The target is a DUF4376 domain-containing protein, possibly one domain of a longer chain. The binder is a 78-residue minibinder. No binding has been measured for anything described here: the structures and the effects of every mutation are computed.

Target sequence: MKTIEQLTASETAWYSSNDTEVWHGGPYATREEAEDGAKAEEHEWIMRATKWPVRVSEFFSQGCFFEAAEESLYDQCDEDGSPILDFTPAINLDLQSRVRAAIDEWQVAHQLSPMPWRFSGSDEPEIAAWAKAAEGGDA

Starting binder sequence: SLKYEILSKLDPNDIQSVGDVLLEIAMAYDNGQLSVAEAYDAVLRVRDFLYENFEEGTVSFENARDSIEDFLDYLERQ

In silico complex, binder last:
Amino acid sequence: MKTIEQLTASETAWYSSNDTEVWHGGPYATREEAEDGAKAEEHEWIMRATKWPVRVSEFFSQGCFFEAAEESLYDQCDEDGSPILDFTPAINLDLQSRVRAAIDEWQVAHQLSPMPWRFSGSDEPEIAAWAKAAEGGDA
Amino acid sequence: SLKYEILSKLDPNDIQSVGDVLLEIAMAYDNGQLSVAEAYDAVLRVRDFLYENFEEGTVSFENARDSIEDFLDYLERQ
Repeated sequence: MKTIEQLTASETAWYSSNDTEVWHGGPYATREEAEDGAKAEEHEWIMRATKWPVRVSEFFSQGCFFEAAEESLYDQCDEDGSPILDFTPAINLDLQSRVRAAIDEWQVAHQLSPMPWRFSGSDEPEIAAWAKAAEGGDA
Repeated sequence: SLKYEILSKLDPNDIQSVGDVLLEIAMAYDNGQLSVAEAYDAVLRVRDFLYENFEEGTVSFENARDSIEDFLDYLERQ
């Protein structure tokens, strides 16, 4: 069973594409596998790139939570519009810490490693070997 | 010092450490272990750390920044 650190560790792999904009081919573990996969899919480009799985707890914020709650309570404020949920930073940040820990436990319990579509970083795209060979022939 | 001990837990590879350290500062201030001036200085150092180590414009960055600014505003009213 993977820890939260293992579930959210970066992954580097090879990908392939028709157009260098959308990378539907892959992930491939090695350049050789990417070259073979690109040939099979008729993708002219391969690229080594890195993705970070999402750590879901990063999207919980006490600030956002209380802002939404106060918006729902707007018509229940007194005449000067003072907040109803007006707590201290210690209380609010403690809630954030507790909720983020619970989300991490949930992510671990289900072994979730959601992968974003966008790369966090990449090498430059390369023309696939099969496409180089075809380019050297008559058009 | 307590301020230094708390700030030493900031981790440039973990943006959640920013919120965790803010919580420790807030608790130390509430407990009388840090003066308002010490807490304010500590939060400013957390803000500097955030801007030095994390990418501006992400949701996580924006959330951390907002918590910092709210805390500074709170301390200014004390």

The starting design lays two of its helices, the second and the fourth, across the target. One part of the target site runs from R55 to C64, mostly helical, with E58 and F59 exposed to the binder. The other runs from T88 to R100 and offers a largely nonpolar patch of P89, A90 and L93, with D94, S97 and R100 nearby.

On the binder's helix 2, I15 and Q16 meet E58, L22 and L23 cover L93, and A26 sits against P89 and A90. L23 also touches A90 and D94. On helix 4, V59 meets F59, S60 hydrogen-bonds to E58, N63 touches S61, S67 hydrogen-bonds to Q62, and F71 and Y74 both rest on P89. This is the first baseline. Each design below is compared with the baseline of its moment, which changes only when a design ranks better.

## Design 1: G57D and S60D

The mutations are G to D at position 57 and S to D at position 60. G57 lies in the loop before helix 4 and has no steady contact with the target. S60, early in that helix, hydrogen-bonds to the target's E58.

The pair is predicted to be deleterious, so the baseline stands. The model does not settle on a trustworthy placement, leaving no new contacts to read. An acid at 60 would face the acidic E58, which may contribute, but the two mutations cannot be separated here.

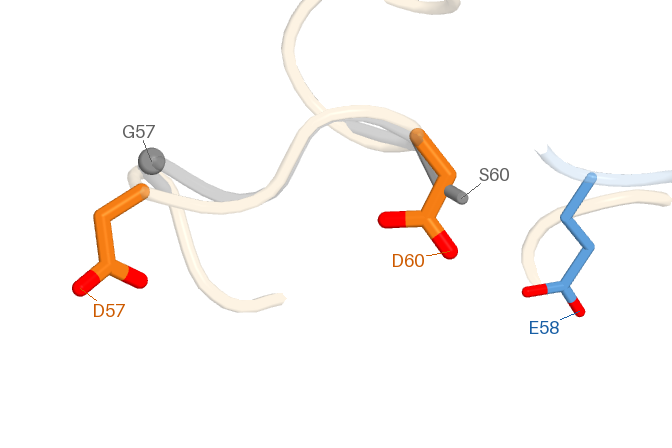
Close-up of S60D and G57D, with the old side chains gray, the new ones orange and the target's E58 blue. Only one of the repeated predictions is pictured each time, with dashes for its possible hydrogen bonds; the text follows the consensus of the predictions, so the two can differ.

## Design 2: Q16R and Y74W

This design changes Q to R at position 16 in helix 2 and Y to W at position 74 near the end of helix 4. Q16 hydrogen-bonds to the target's S57 and touches E58 and R100; Y74 rests on P89.

By the model, this version is more likely to bind, and both mutations carry forward. R16 keeps the bond to S57 and forms a salt bridge with the target's D104, though it also sits near R55, a like charge. W74 now covers T88 as well as P89, while I15 loses its contact with E58. The larger aromatic surface of W is a plausible source of the gain, but nothing here isolates it from R16.

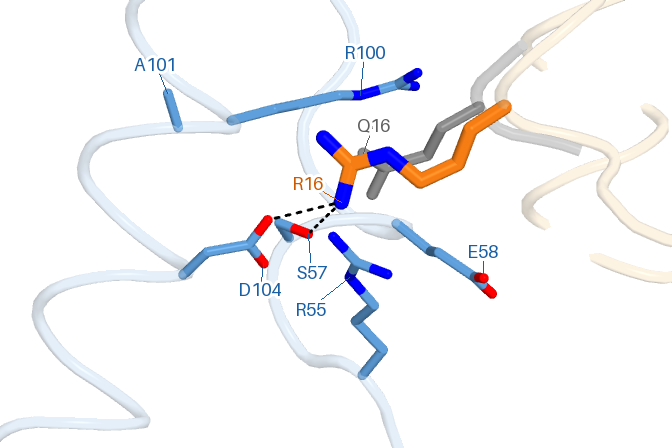
Close-up of Q16R beside the target's R55, S57, E58, R100, A101 and D104.

## Design 3: S60D

Here S to D at position 60 is tried alone. In the baseline, S60 still hydrogen-bonds to the target's E58.

The predicted effect is negative, and S60 is kept. D60 loses the hydrogen bond and sits close to E58. Two negative charges facing each other likely explain the drop, and this time no second mutation confuses the reading.

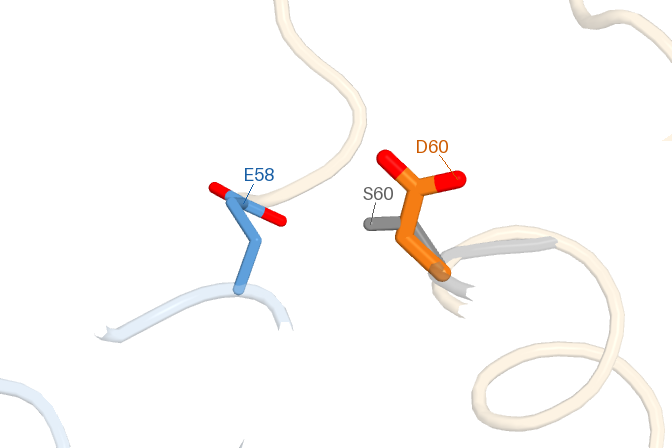
Close-up of S60D next to the target's E58.

## Design 4: L22F, L23W and S67T

Three mutations arrive together: L to F at position 22, L to W at position 23, and S to T at position 67. L22 only grazes the target's L93 in this baseline, L23 lies against L93 and D94, and S67 hydrogen-bonds to Q62.

The combination ranks much worse, and none of it is kept. The model gives no reliable pose, so there are no contacts to compare. Two bulky aromatic side chains may be too large for the space the leucines fill, but the design cannot show which mutation does the harm.

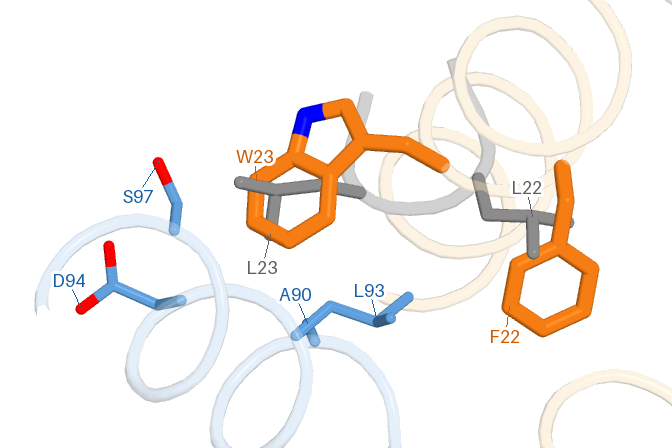
Close-up of L23W and L22F with the target's A90, L93, D94 and S97.

## Design 5: N63V and F71D

Both mutations are in helix 4: N to V at position 63 and F to D at position 71. N63 touches the target's S61, and F71 rests on P89.

Together they are predicted to be severely damaging, and the baseline is unchanged. Once more the predicted complex is too uncertain to interpret. Putting a charged side chain where an aromatic ring covers a proline is a likely problem, though N63V may share the blame.

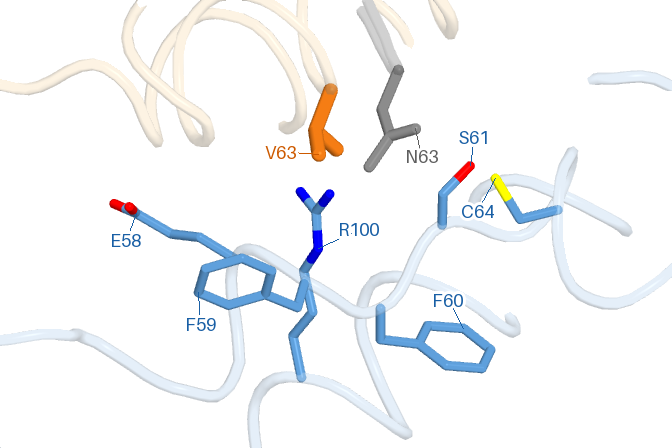
Close-up of N63V with the target's E58, F59, F60, S61, C64 and R100.

## Design 6: S60K

Position 60 now changes from S to K. The serine it replaces hydrogen-bonds to the target's E58.

This mutation is predicted to be beneficial, and K60 joins the baseline. K60 lies against E58 and forms a salt bridge with it. Opposite charges are the likely reason, in keeping with the poor showing of an acid at the same place. Around it, I15 regains E58 and R16 touches S57, while V59 loses F59 and the binder's D14 comes near E58, a like charge.

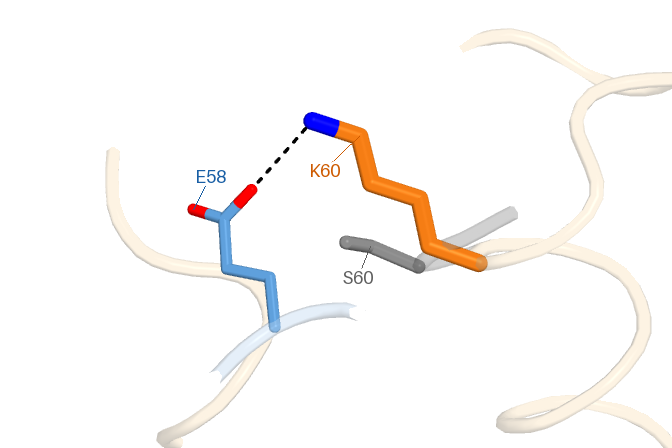
Close-up of S60K and the target's E58.

## Design 7: K60R and F71V

K becomes R at position 60, and F becomes V at position 71. K60 holds the target's E58 by contact and salt bridge; F71 rests on P89.

The design is much less likely to bind, by the model, so K60 and F71 stay. R60 reproduces both of K60's interactions with E58, whereas V71 makes only faint contact with P89 and L93. The binder also shifts, and I15 loses E58. The smaller side chain at 71 is therefore the likelier culprit, though this remains an inference from a pair.

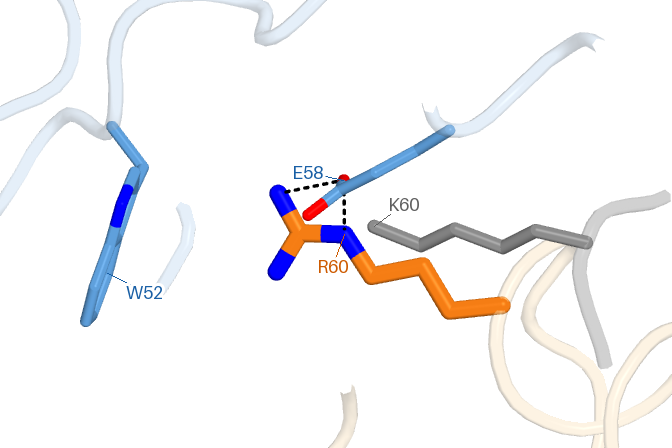
Close-up of K60R with the target's W52 and E58.

## Design 8: L23E and F71V

The mutations are L to E at position 23 in helix 2 and F to V at position 71 in helix 4. L23 covers the target's A90, L93 and D94, and F71 sits on P89.

The predicted effect is strongly negative, and neither mutation is retained. E23 still touches L93 and D94 and gains a hydrogen bond to S97, but it loses A90 and brings a like charge close to D94. V71 keeps its contact with P89. Elsewhere I15 loses E58, and R16 loses S57 and R100. The acid beside D94 probably hurts, yet the smaller residue at 71 may also matter.

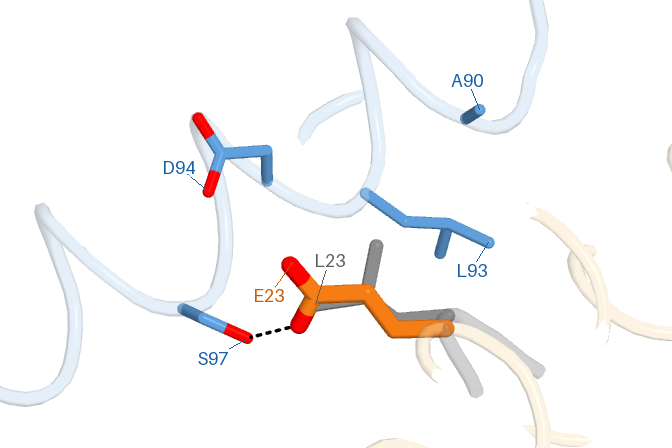
Close-up of L23E with the target's A90, L93, D94 and S97.

## Design 9: D20S, L23N and A26E

Helix 2 takes three mutations: D to S at position 20, L to N at position 23, and A to E at position 26. D20 brushes the target's S97, L23 covers A90, L93 and D94, and A26 sits against P89 and A90.

This version ranks far worse and leaves the baseline alone. The model offers no dependable pose. Two of the mutations put polar side chains against a nonpolar patch, a reasonable suspect, but their separate costs are unknown.

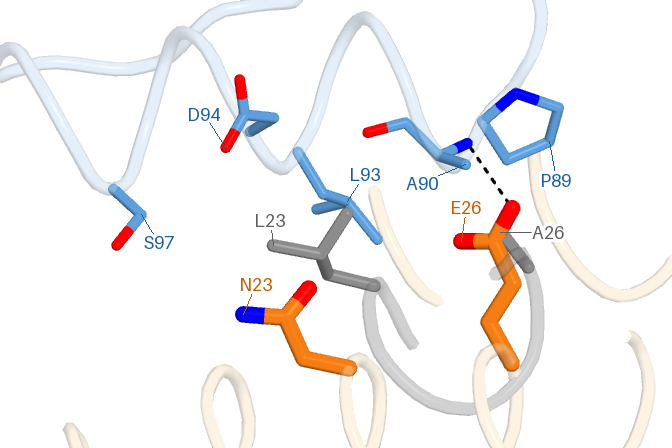
Close-up of A26E and L23N with the target's P89, A90, L93, D94 and S97.

## Design 10: R16T

R to T at position 16 removes a long, charged side chain. R16 touches the target's R55, S57, E58 and R100 and pairs with D104, but sits near the like charge of R55.

The mutation is predicted to be neutral, and the baseline keeps R16. T16 retains only E58 and R100, while the binder's D14 now forms a salt bridge with R55. That new pairing, along with relief from the like charge, may offset the lost contacts.

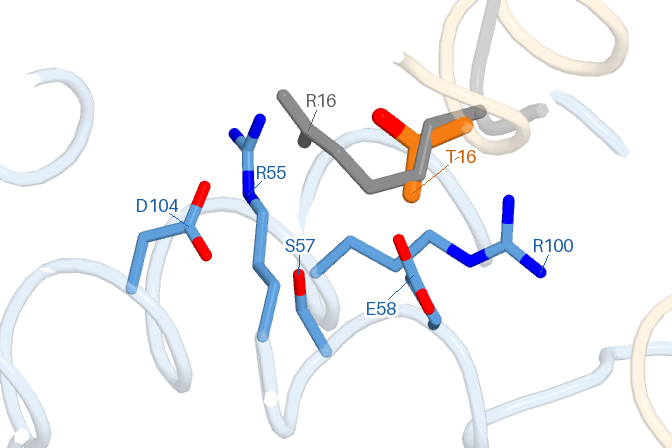
Close-up of R16T with the target's R55, S57, E58, R100 and D104.

## Design 11: R16T, K60P and S67D

R to T at position 16 returns, joined by K to P at position 60 and S to D at position 67. R16 has the contacts just described, K60 holds the target's E58 by contact and salt bridge, and S67 hydrogen-bonds to Q62.

The trio is predicted to be advantageous, and all three mutations enter the baseline. P60 gives up the salt bridge but lies against both E58 and F59; D67 hydrogen-bonds to Q62 and Q96. D14 pairs with R55, D20 bonds to S97, and V59 regains F59. Since R16T alone is about neutral, the gain more likely comes from P60, D67 or the combination.

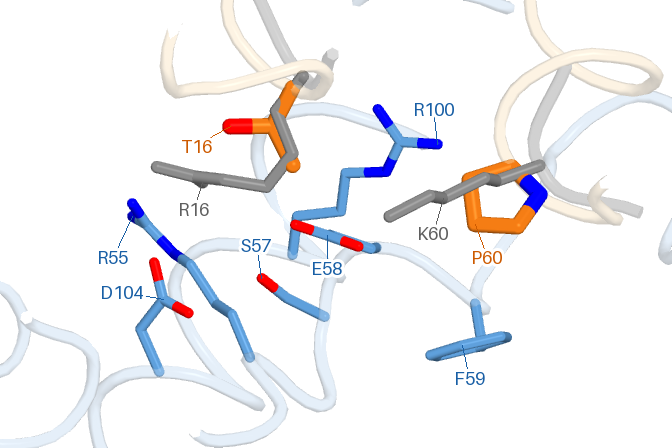
Close-up of R16T and K60P with the target's R55, S57, E58, F59, R100 and D104.

## Design 12: I15K, G19L and L22D

Three helix 2 positions change: I to K at 15, G to L at 19, and L to D at 22. I15 touches the target's E58, G19 just reaches L93 and Q96, and L22 lies against L93.

The set is less likely to bind, by the model, and is dropped. K15 forms a salt bridge with E58 and L19 reaches R100, but D22 barely meets L93. N13 loses W52, D14 loses R55, and T16 loses E58. A charged residue facing L93 is a poor match, though it may not be the only cost.

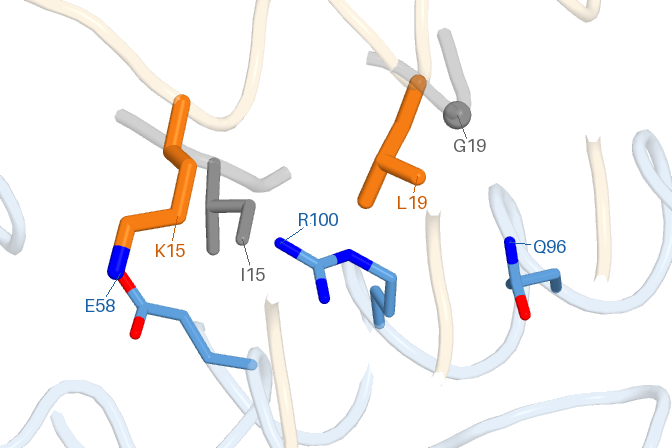
Close-up of G19L and I15K with the target's E58, Q96 and R100.

## Design 13: G19V

G to V at position 19 is tested by itself. The glycine makes only slight contact with the target's L93 and Q96.

It is predicted to be damaging, so G19 remains. V19 gains little, making slight contact with Q96 and R100. Meanwhile N13 loses W52, D14 loses its salt bridge with R55, and I15 loses E58. The added bulk probably disturbs how helix 2 sits.

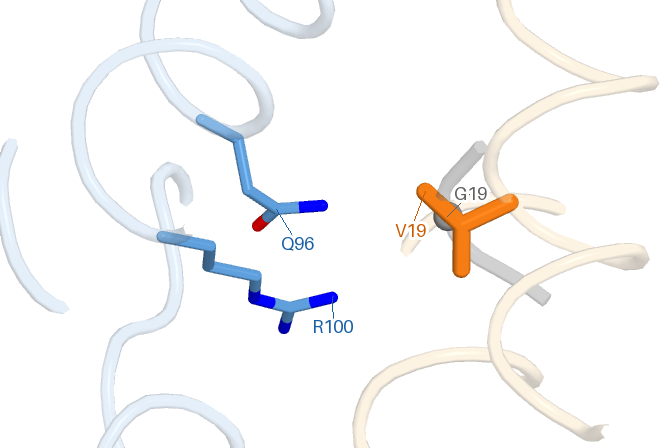
Close-up of G19V with the target's Q96 and R100.

## Design 14: L23I

L to I at position 23 swaps one nonpolar side chain for another of the same size. L23 covers the target's A90, L93 and D94.

Even so, the predicted effect is strongly negative, and L23 stays. I23 touches only L93, and A26 loses P89. Because size and polarity barely change, the different branching of the side chain is the likely cause.

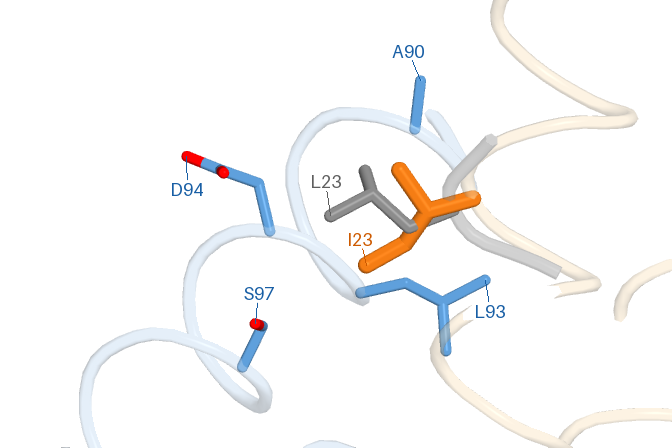
Close-up of L23I with the target's A90, L93, D94 and S97.

## Design 15: L23Q and P60Y

L becomes Q at position 23, and P becomes Y at position 60. L23 covers the target's A90, L93 and D94; P60 lies against E58 and F59.

The pair ranks far worse than the baseline, which is unchanged. Q23 gains a hydrogen bond to S97 but keeps only L93 from the old contacts, and Y60 loses F59. N13, D14 and I15 also lose their contacts with W52, R55 and E58. Lost nonpolar cover at 23 is a likely factor, while the share due to Y60 is unclear.

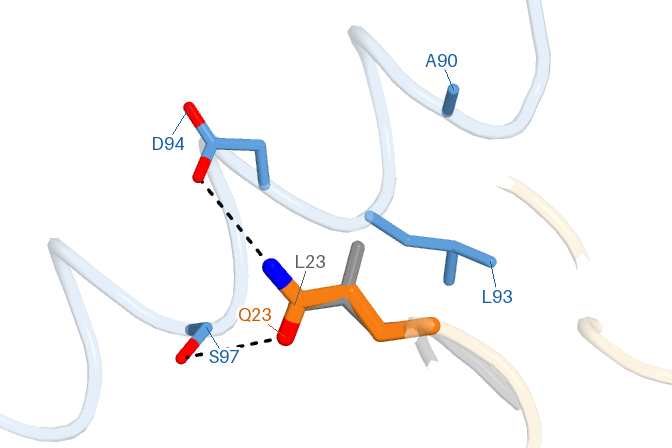
Close-up of L23Q with the target's A90, L93, D94 and S97.

## Design 16: D67T

D to T at position 67 removes a negative charge from helix 4. D67 hydrogen-bonds to the target's Q62 and Q96.

The mutation is predicted to be tolerated, with no clear change in rank, and the baseline keeps D67. T67 holds the bond to Q62 but not the one to Q96. F71 gains L93, while D20 loses S97. Keeping a polar partner for Q62 may be enough here.

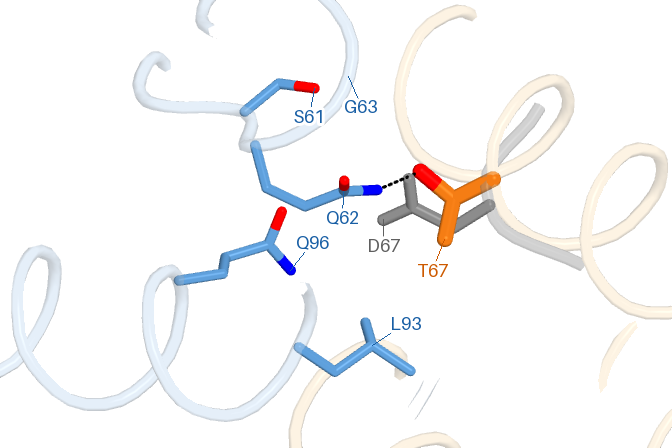
Close-up of D67T with the target's S61, Q62, G63, L93 and Q96.

## What this target wants from a binder

The best design overall is the one that brought in T16, P60 and D67, on top of the earlier W74. It is predicted to rank far better than the start, with a confident modelled interface.

Final binder sequence: SLKYEILSKLDPNDITSVGDVLLEIAMAYDNGQLSVAEAYDAVLRVRDFLYENFEEGTVPFENARDDIEDFLDWLERQ

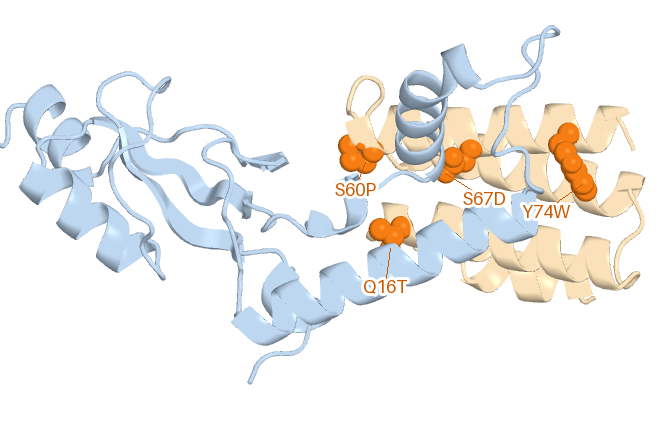
The whole final complex, with the target pale blue, the binder pale orange, and the side chains that differ from the start shown as orange spheres.

The predictions favor a nonpolar core on helix 2, facing A90 and L93 of the target. Position 23 is the most clearly defined: it wants leucine. Isoleucine alone is strongly unfavorable, and every design with W, E, N or Q there also falls far behind, though always with other mutations present. L22 and A26 belong to the same nonpolar surface, but their replacements were never tested alone. Position 19 is best left as glycine, since valine alone ranks worse.

On helix 4, position 60 should suit E58. Lysine improves on serine and aspartate is worse, so avoid an acid there. Proline is also compatible with a strong design, through contact with E58 and F59 instead of charge, although its own effect is not isolated. At position 67 a polar side chain that can bond to Q62 fits, and D and T rank about equally.

Near P89, keep F71: every design that replaces it ranks far worse, though always alongside another mutation. W74 is a sensible choice for covering T88 and P89, with its benefit still tied to the mutation that came with it. Position 16 is more forgiving, as R and T are about equal, and threonine accompanies a salt bridge between the binder's D14 and the target's R55 in the best design.